# Antibody recognition of a loop surface on peptidase M19

A protein surface built from loops poses a mixed chemical problem. Charged side chains, aromatic rings and exposed backbone lie side by side, and a binder must cover the nonpolar parts while replacing the hydrogen bonds that the polar parts make with water. Here the surface belongs to peptidase M19 from Pseudomonadota, and the binder is an antibody Fv. All structures and binding effects described are computed, not measured.

Target sequence: MAAEGADFLEGDAGRLEDAWRRHALRHLQLTHYRVNELGDIQTAPPVHGGLTDFGAEVIRLCNRLGIVVDVAHGTQALVKRAAAVTTRPLVLSHTALSQRPSRYGRAISAEHARLIADTDGVIGVWPLAATYPSLAAMAGGIRAMVDVVGVRHVGVGTDMLGLLGPSALDSYRKLPQLARALLDAGFTQEEAGLILGGNYARVWAATMTS

Starting design: VH: QVQLQESGPGLVKPSETLSLTCTVSGFLVGDFLLHWVRQAPGKGLEWLGVIIDLENRHYNTPFTSRLTISVDTSKNQFSLKLSSVTAADTAVYYCARADEFLDTHWGQGTLVTVSS VL: EIVLTQSPDFQSVTPKEKVTITCRASQSVGESLHWYQQKPDQSPKLLIKHADELASGIPSRFSGSGSGTDFTLTINSLEAEDAATYYCQQIKSEPDTFGQGTKLEIK

A model of the two together, with the target as the first chain:
């Protein structure tokens, strides 16, 4: 189970443990369309200056319970503190690399991307036609991200499903075409496999406590 | 093909509400930054406001009390309402899509005249 | 609010000459500045994005430069079809603002 935005906590970390226990919550995106008690979002003026102390507490609880922490929609300042707090890899489930991120846009700079990669995390490159009008263009966007953070830290992401992983592969009917576009962009079959699911599977495994 | 088209009444009486609709094709309204900009006859361009995703709206300061920007995802449209208009609100109104990765696209514009 | 001041307001120019238009911001906008061309009864057309990046389909005779507060649009060999009004726009800080415009006419 995954949640988009931790507003449901209403400032109470106990609600996170209840969701984990009662609903098998295993993936938590800290913010979504609104600034909340955990921190700021890319698409609105900052209120907190990044991740709050409560947000840090929630990350530590996620690390303890084996919940994947997803920093999509969060500002670079939020991600900077999240990277300093987390003891498990971070995920940024859906974005794109931009040399010149726009005010209130969802794309990220190279510095922002490296914050996730330095946690041994994964960044999902989104398949939005507005960003990438073809699969070849998307493969180029994935290449650009790989050039910044390395192939180990890049995946395919969506707004609605999080990162593509082994459990989500059947949801994308264009996966053979995307795989071919990755090969045409110069990735090996092994590298394409990491991007299409292996990298997220690694983060998932590292996050689960045994 | 990306297209934006403004529509609405070309004449509005003073003190009434100016209401315009931007109909878009080639993209979904929820996926982009969508702007309204106007240009009084013989004058420069004036930014009115933006809707960011489906939730966040930012308005130029002089318009915060009179301007509403809204979106209708079922019709793939977004709209502008400007209340309490005066002759100073006579302008060509443009809708525009801005994006980090793609060139900005403008509608053709529609002239709204505020007159008795 | 960031004020953009263009120079000159108006210029009468001869075809094939080099034309330079400047835009000065009241405070730094980094590289977050665009240039538009507007012909009579038409919507603005993007020429240059992010200070120096040529927009799709724009002739290479157009170029942009600058960062911070001082920006320049250059037309290296003016064509008759370049007669228009040119605007700079900053997108660094809300409200987004435009320069007052520079009108180019052909002699």
């Amino acid at each position: 189970m995954a949640a988009e935005g931790a507003d449901f906590l209403e400032g109470d970390a106990g609600r996170l443990e209840d969701a984990w226990r009662r609903h098998a919550l295993r993936h938590l995106q800290l913010t979504h369309y609104r600034v909340n008690e955990l921190g700021d979002i890319q698409t609105a003026p900052p209120v907190h200056g990044g991740l709050t102390d409560f947000g840090a507490e929630v990350i530590r609880l996620c690390n303890r319970l084996g919940i994947v922490v997803d920093v999509a929609h969060g500002t670079q300042a939020l991600v900077k503190r999240a990277a300093a707090v987390t003891t498990r890899p971070l995920v940024l489930s859906h974005t794109a690399l931009s040399q010149r991120p726009s005010r209130y846009g969802r794309a990220i700079s190279a510095e922002h991307a490296r914050l996730i990669a330095d946690t041994d995390g994964v960044i999902g490159v989104w398949p939005l036609a507005a960003t990438y009008p073809s699969l070849a263009a998307m493969a180029g966007g994935i290449r650009a991200m790989v050039d910044v953070v390395g192939v180990r830290h890049v995946g395919v992401g969506t707004d609605m499903l999080g990162l593509l992983g082994p459990s989500a592969l059947d949801s994308y009917r264009k996966l053979p075409q995307l795989a071919r576009a990755l090969l045409d962009a110069g990735f090996t079959q092994e590298e394409a496999g990491l991007i299409l699911g292996g990298n997220y599977a690694r983060v998932w495994a590292a996050t689960m406590t045994s | 093909q990306v297209q934006l088209q403004e529509s609405g009444p070309g004449l509005v009486k003073p003190s009434e509400t100016l209401s315009l609709t931007c109909t878009v094709s080639g993209f979904l309204v929820g996926d982009f930054l969508l702007h309204w900009v106007r240009q009084a006859p013989g004058k420069g361009l004036e930014w009115l406001g933006v809707i960011i995703d489906l939730e966040n709206r930012h308005y130029n300061t002089p318009f915060t009390s009179r301007l509403t920007i809204s979106v209708d995802t079922s019709k793939n449209q977004f709209s502008l309402k400007l209340s309490s208009v005066t002759a100073a609100d006579t302008a060509v109104y443009y809708c525009a899509r801005a994006d980090e990765f793609l060139d900005t696209h403008w509608g053709q514009g529609t002239l709204v005249t505020v007159s008795s | 609010e960031i004020v953009l001041t263009q120079s000159p307001d108006f210029q009468s120019v001869t075809p094939k000459e080099k034309v330079t238009i400047t835009c000065r911001a009241s405070q730094s906008v980094g590289e977050s500045l665009h240039w538009y061309q507007q012909k009579p009864d038409q919507s603005p057309k993007l020429l240059i994005k992010h200070a120096d990046e040529l927009a799709s389909g724009i002739p290479s005779r157009f170029s942009g430069s600058g960062s911070g507060t001082d920006f320049t649009l250059t037309i290296n060999s003016l064509e008759a079809e370049d007669a228009a009004t040119y605007y700079c726009q900053q997108i660094k800080s809300e409200p987004d603002t435009f320069g007052q415009g520079t009108k180019l006419e052909i002699k």

The prefixes H: and L: mark the antibody's heavy and light chains, and residues without a prefix belong to the target. Numbering is sequential along each chain and follows no antibody scheme.

## CDR-H2 and the light-chain loops

Round 1 makes H:I52N in CDR-H2, where the isoleucine rests against T43 and Y104. Predicted binding is weaker than for the starting design. The model cannot place this variant reliably, but a polar amide is plausibly a poor substitute for hydrocarbon beside a threonine methyl group and a tyrosine ring.

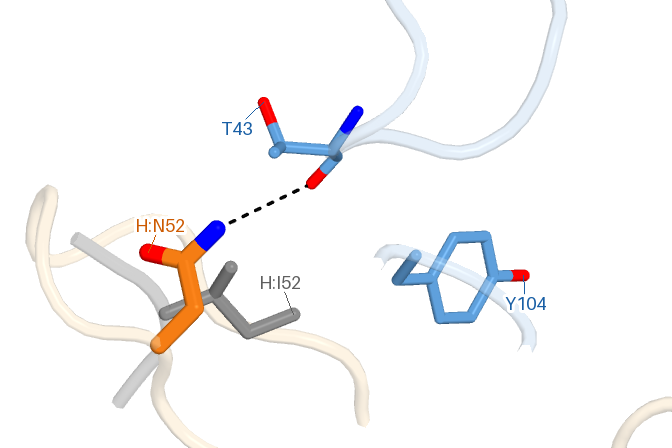
H:I52N beside T43 and Y104, with the old side chain in gray, the new one in orange and target residues in blue. These views use one predicted model apiece and draw its polar contacts as dashes; the text follows the consensus of the predictions, so the two can differ.

Round 2 combines H:L33I, L:H50E and L:D52E. The leucine grazes Y104, the histidine lies against R100 with a backbone-mediated hydrogen bond, and the aspartate forms a salt bridge with R100. The calculation is indifferent to the set, so the starting design stays. H:I33 sits closer to Y104 and L:E50 keeps the histidine's contacts, but L:E52 loses the salt bridge. Gains and losses may cancel.

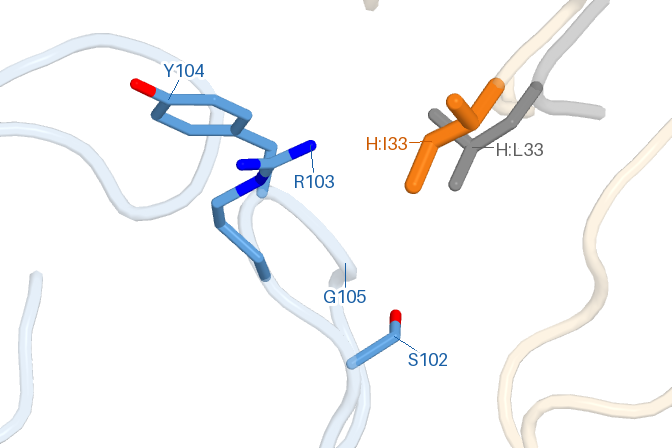
H:L33I with target residues S102, R103, Y104 and G105.

In round 3, H:N56F replaces a CDR-H2 asparagine in light contact with Y33, I41, T43 and A44. The mutation is predicted to destabilize the complex and is dropped. No dependable structure results, though a phenyl ring may be too bulky for a position with so many near neighbors.

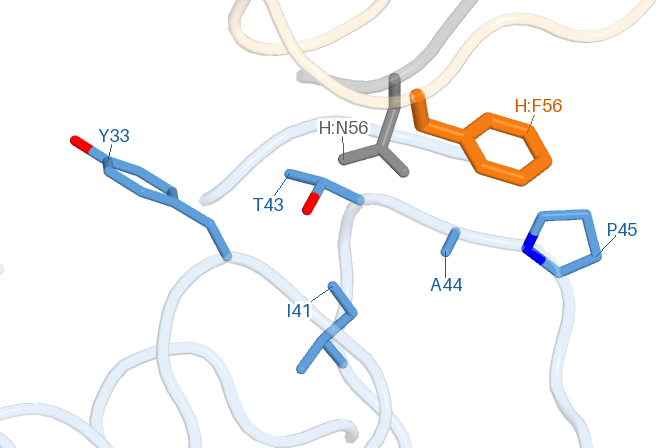
H:N56F among target residues Y33, I41, T43, A44 and P45.

Round 4 makes L:E94W in CDR-L3, where the glutamate lies along R103 and Y104. The calculation disfavors it and leaves its binding geometry uncertain. Tryptophan can stack with arginine and tyrosine, but it needs room that this position may lack.

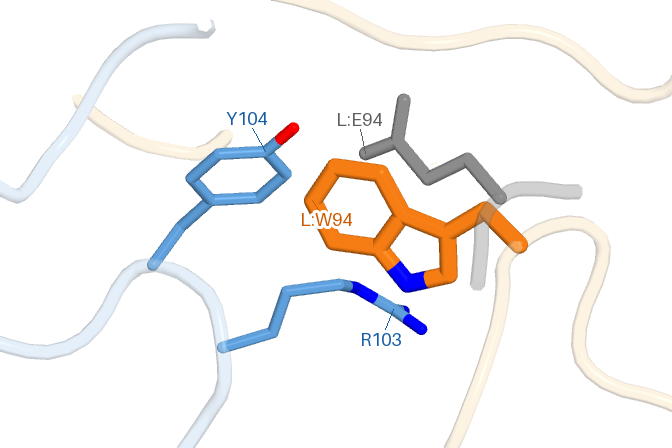
L:E94W next to target residues R103 and Y104.

Round 5, still on the starting design, applies H:I52H to the isoleucine that contacts T43 and Y104. By the model, this variant is less likely to bind. Its contacts cannot be assigned, but the agreement with asparagine suggests that polar side chains suit this spot poorly.

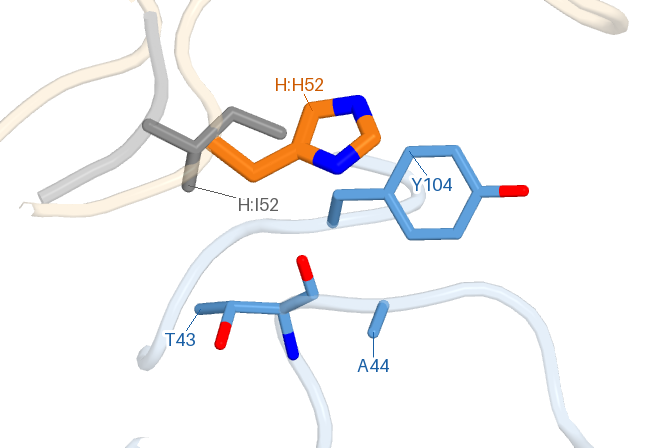
H:I52H with target residues T43, A44 and Y104.

Round 6 changes the same isoleucine, beside T43 and Y104, with H:I52P. Predicted binding is far stronger, and this becomes the best design so far. Proline keeps both contacts while its neighbors close in: H:L33 meets Y104, H:D53 presses against T43, and H:H58 hydrogen-bonds to the T43 backbone. The contact of H:L102 with A130 and the salt bridge from L:D52 to R100 are lost. Proline is nonpolar, compact and restricts the backbone, so it probably holds CDR-H2 in a shape that fits more closely.

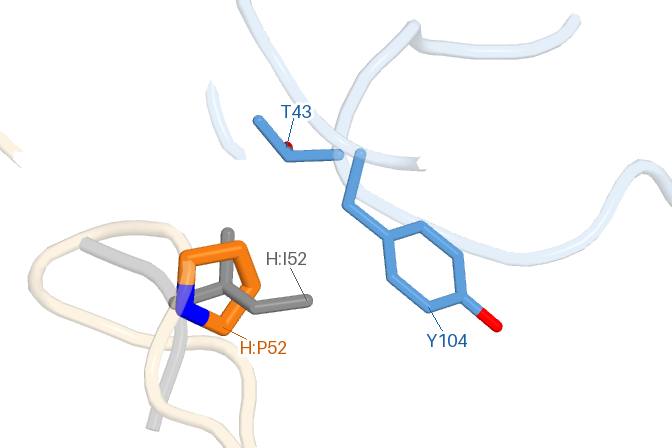
H:I52P beside target residues T43 and Y104.

## The arginine-bearing loop

Round 7 adds L:I91E in CDR-L3, where the isoleucine engages R103 only through its own backbone. The mutation is computed to be favorable and is carried forward with H:P52. The glutamate keeps that hydrogen bond, adds another to the R103 backbone and contacts S102. The salt bridge from L:D52 to R100 returns, although H:E100 loosens on S102 and H:H58 leaves P45. The likely benefit is a polar partner for exposed loop backbone, which an isoleucine side chain cannot supply.

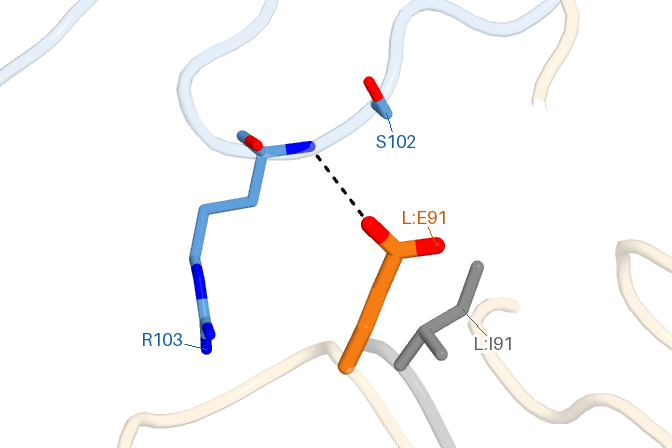
L:I91E with target residues S102 and R103.

Round 8 makes L:H50Y in CDR-L2, at the histidine lying against R100. Predicted binding is essentially unchanged, and the histidine stays. Tyrosine reproduces both the packing and the backbone hydrogen bond, while L:S93 loses a hydrogen bond to R103. Glutamate keeps the same R100 contacts in round 2, so they seem to depend little on side-chain identity.

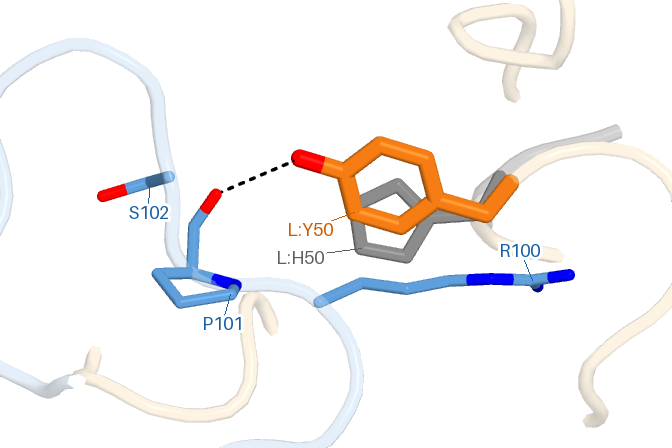
L:H50Y near target residues R100, P101 and S102.

## The A130 patch and CDR-H3

In round 9, H:F27D replaces a CDR-H1 phenylalanine resting on A130. The result is computed to be neutral, and the mutation is not kept. The aspartate only brushes A130, and light-chain hydrogen bonds rearrange around R103 and Y104. The phenylalanine contact may contribute little, or these shifts may offset its loss.

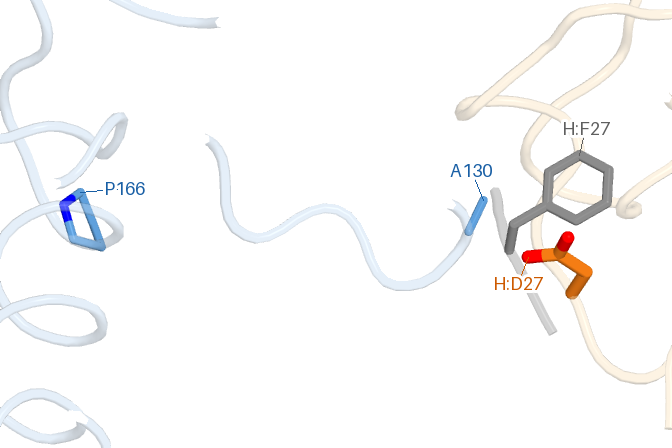
H:F27D with target residues A130 and P166.

Round 10 combines H:D31I, H:P52L and H:F101I. The aspartate has no lasting target contact, the proline meets T43 and Y104, and the CDR-H3 phenylalanine lies on T131. The set is strongly disfavored by the calculation and is discarded. H:I31 reaches L128 and H:L52 keeps the proline's partners, but H:I101 only skims A96, L97, T131 and Y132. The hydrogen bonds from H:H58 to the T43 backbone and from L:E91 to the R103 backbone disappear. Losing the proline's restraint or the aromatic ring could each be responsible.

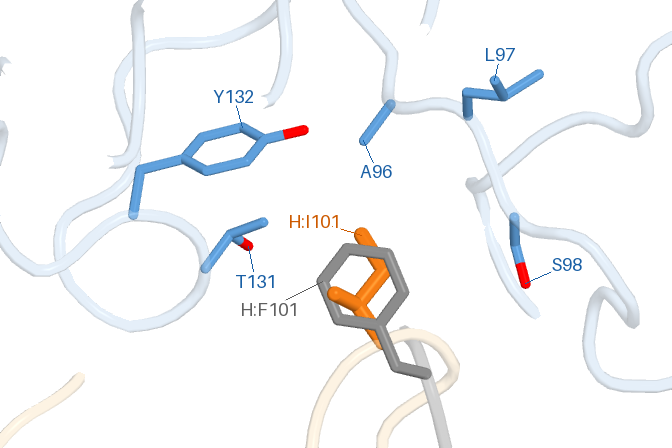
H:F101I among target residues A96, L97, S98, T131 and Y132.

Round 11 combines H:F32Y, H:D99N and L:E94T. Beforehand, the phenylalanine sits on A130, the aspartate grazes S102 and the glutamate lies against Y104. Together the mutations are predicted to stabilize the complex, and all three enter the best design so far. H:Y32 stays on A130, H:N99 hydrogen-bonds to the A130 backbone, and L:T94 hydrogen-bonds to R103 and Y104. Framework residue H:W47 also reaches Y104, while L:E91 and L:S93 give up bonds from their backbones to R103. Small, neutral polar groups may fit these sites better, consistent with the tryptophan result in round 4, but no single mutation can be credited.

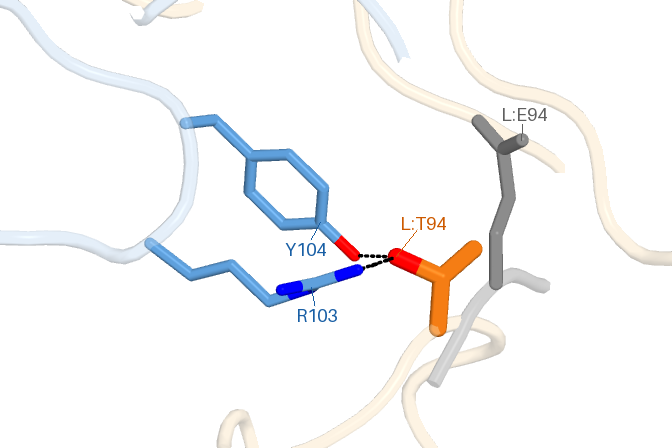
L:E94T next to target residues R103 and Y104.

Round 12 combines H:D53V, H:E100L and L:K92D. The aspartate contacts Y33 and hydrogen-bonds to T43, and the lysine scarcely reaches R103. The glutamate nestles against G105, R106, A107 and W126, bonding to the backbone of R106 and A107. Predicted binding is much weaker, and the set is rejected. The model finds no trustworthy arrangement for this complex. Valine and leucine side chains cannot form hydrogen bonds, which is a likely cause, although the charge reversal in the light chain may also contribute.

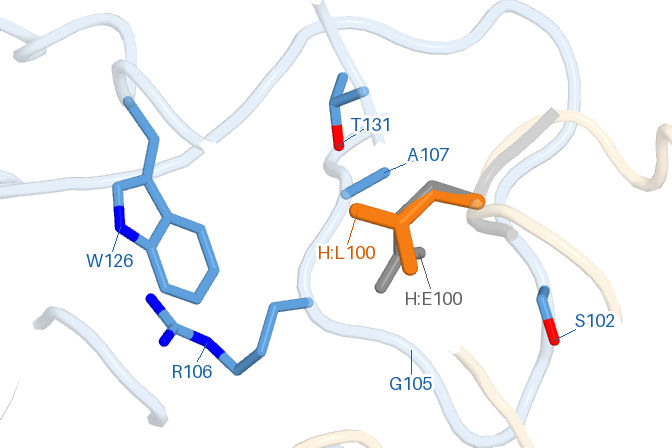
H:E100L with target residues S102, G105, R106, A107, W126 and T131.

## The heavy chain around T43 and Y104

Round 13 makes H:N56P, H:R57K and L:S93A. The asparagine now bonds to the Y33 backbone and contacts T43 and A44, whereas the arginine has no steady partner and the serine only brushes R103. The combination is computed to be unfavorable and is set aside. H:P56 lies against I41, T43 and A44 without the bond to Y33, and H:D53 loses its hydrogen bond to T43. H:K57 and L:A93 make only marginal contacts. The lost CDR-H2 hydrogen bonds offer a plausible explanation, though the mutations are not separated.

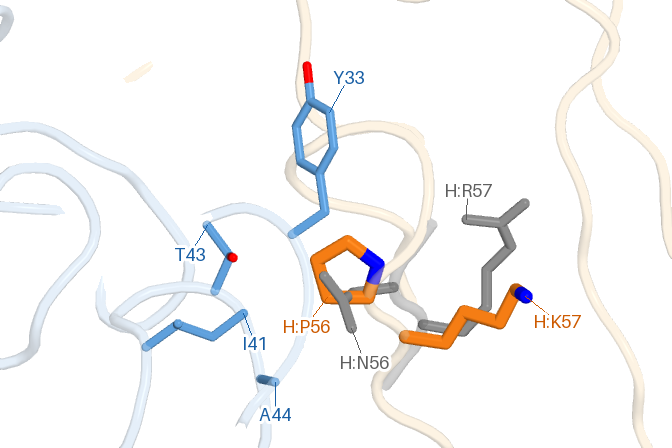
H:N56P and H:R57K with target residues Y33, I41, T43 and A44.

Round 14 applies H:D53Q alone to the aspartate that contacts Y33 and bonds to T43. The variant is less likely to bind, by the model, so the aspartate remains. Glutamine still touches T43 but loses the hydrogen bond, and both it and H:E55 lose their packing against Y33. Taken with the valine of round 12, this suggests that a short hydrogen-bond acceptor fits best.

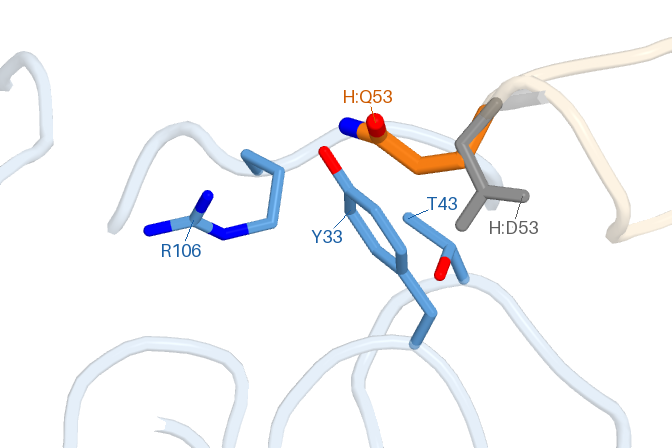
H:D53Q near target residues Y33, T43 and R106.

Round 15 combines H:L28Q, H:L33V and H:V50L. H:L28 rests on P166, while H:L33 and H:V50 both contact Y104. The set is predicted to destabilize the complex greatly and is not kept. H:Q28 has no stable contact and H:V33 hardly reaches Y104. H:L50 still meets that tyrosine, but H:W47 and H:P52 no longer do. Shortening one neighbor and enlarging another probably spoils the fit around the ring, and the loss at P166 may add to the cost.

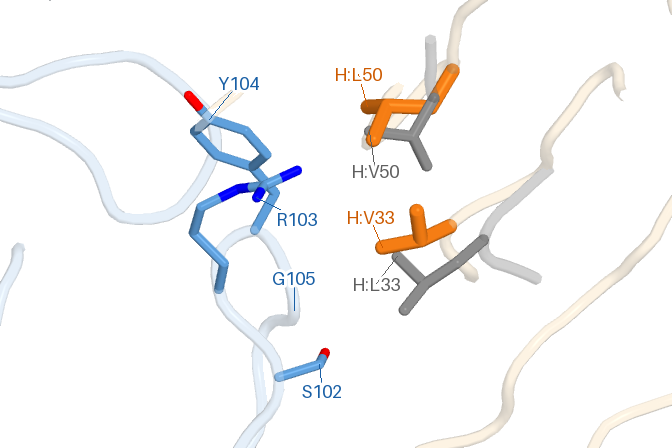
H:L33V and H:V50L with target residues S102, R103, Y104 and G105.

## The interface as a whole

The best design overall is that of round 11, carrying H:F32Y, H:I52P, H:D99N, L:I91E and L:E94T. Its predicted binding is far stronger than that of the starting design, and its interface is modelled with confidence.

Final design: VH: QVQLQESGPGLVKPSETLSLTCTVSGFLVGDYLLHWVRQAPGKGLEWLGVIPDLENRHYNTPFTSRLTISVDTSKNQFSLKLSSVTAADTAVYYCARANEFLDTHWGQGTLVTVSS VL: EIVLTQSPDFQSVTPKEKVTITCRASQSVGESLHWYQQKPDQSPKLLIKHADELASGIPSRFSGSGSGTDFTLTINSLEAEDAATYYCQQEKSTPDTFGQGTKLEIK

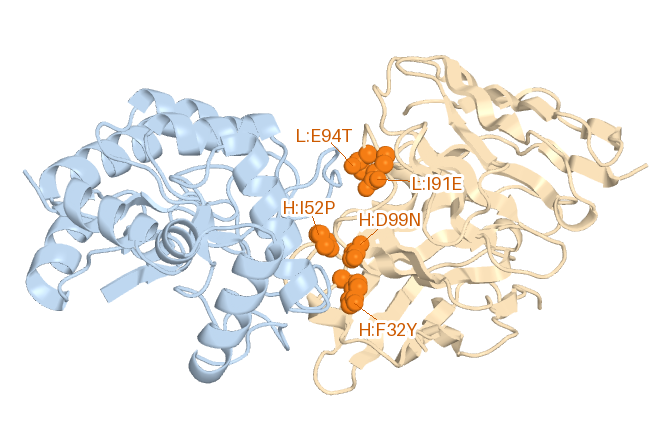
The final complex, with the target in pale blue, the binder in pale orange and side chains that differ from the start as orange spheres.

The predictions favor a close-fitting enclosure for Y104, lined by H:L33, H:W47, H:V50, H:P52 and H:H58, with hydrogen bonds from L:T94 and L:D96. The clearest single preference is for compact, nonpolar proline at H:52. Beside it, the short polar side chains of H:D53 and H:N56 suit T43 and Y33.

Elsewhere the favored design gives the target's loops polar partners: L:E91 at S102, H:E100 at the backbone of R106 and A107, and H:N99 at that of A130. H:F101 covers T131 and Y132, and H:L28 covers P166, although the evidence for these heavy-chain residues comes from combined mutations. L:E31, L:D52 and L:E53 surround R100 with negative charge, and the adjoining position L:50 appears tolerant.

The calculations argue against polar residues at H:52, large aromatic rings at H:56 and L:94, and a longer side chain at H:53. More tentatively, they disfavor replacing hydrogen-bonding carboxylates with hydrocarbon or resizing the side chains that enclose Y104.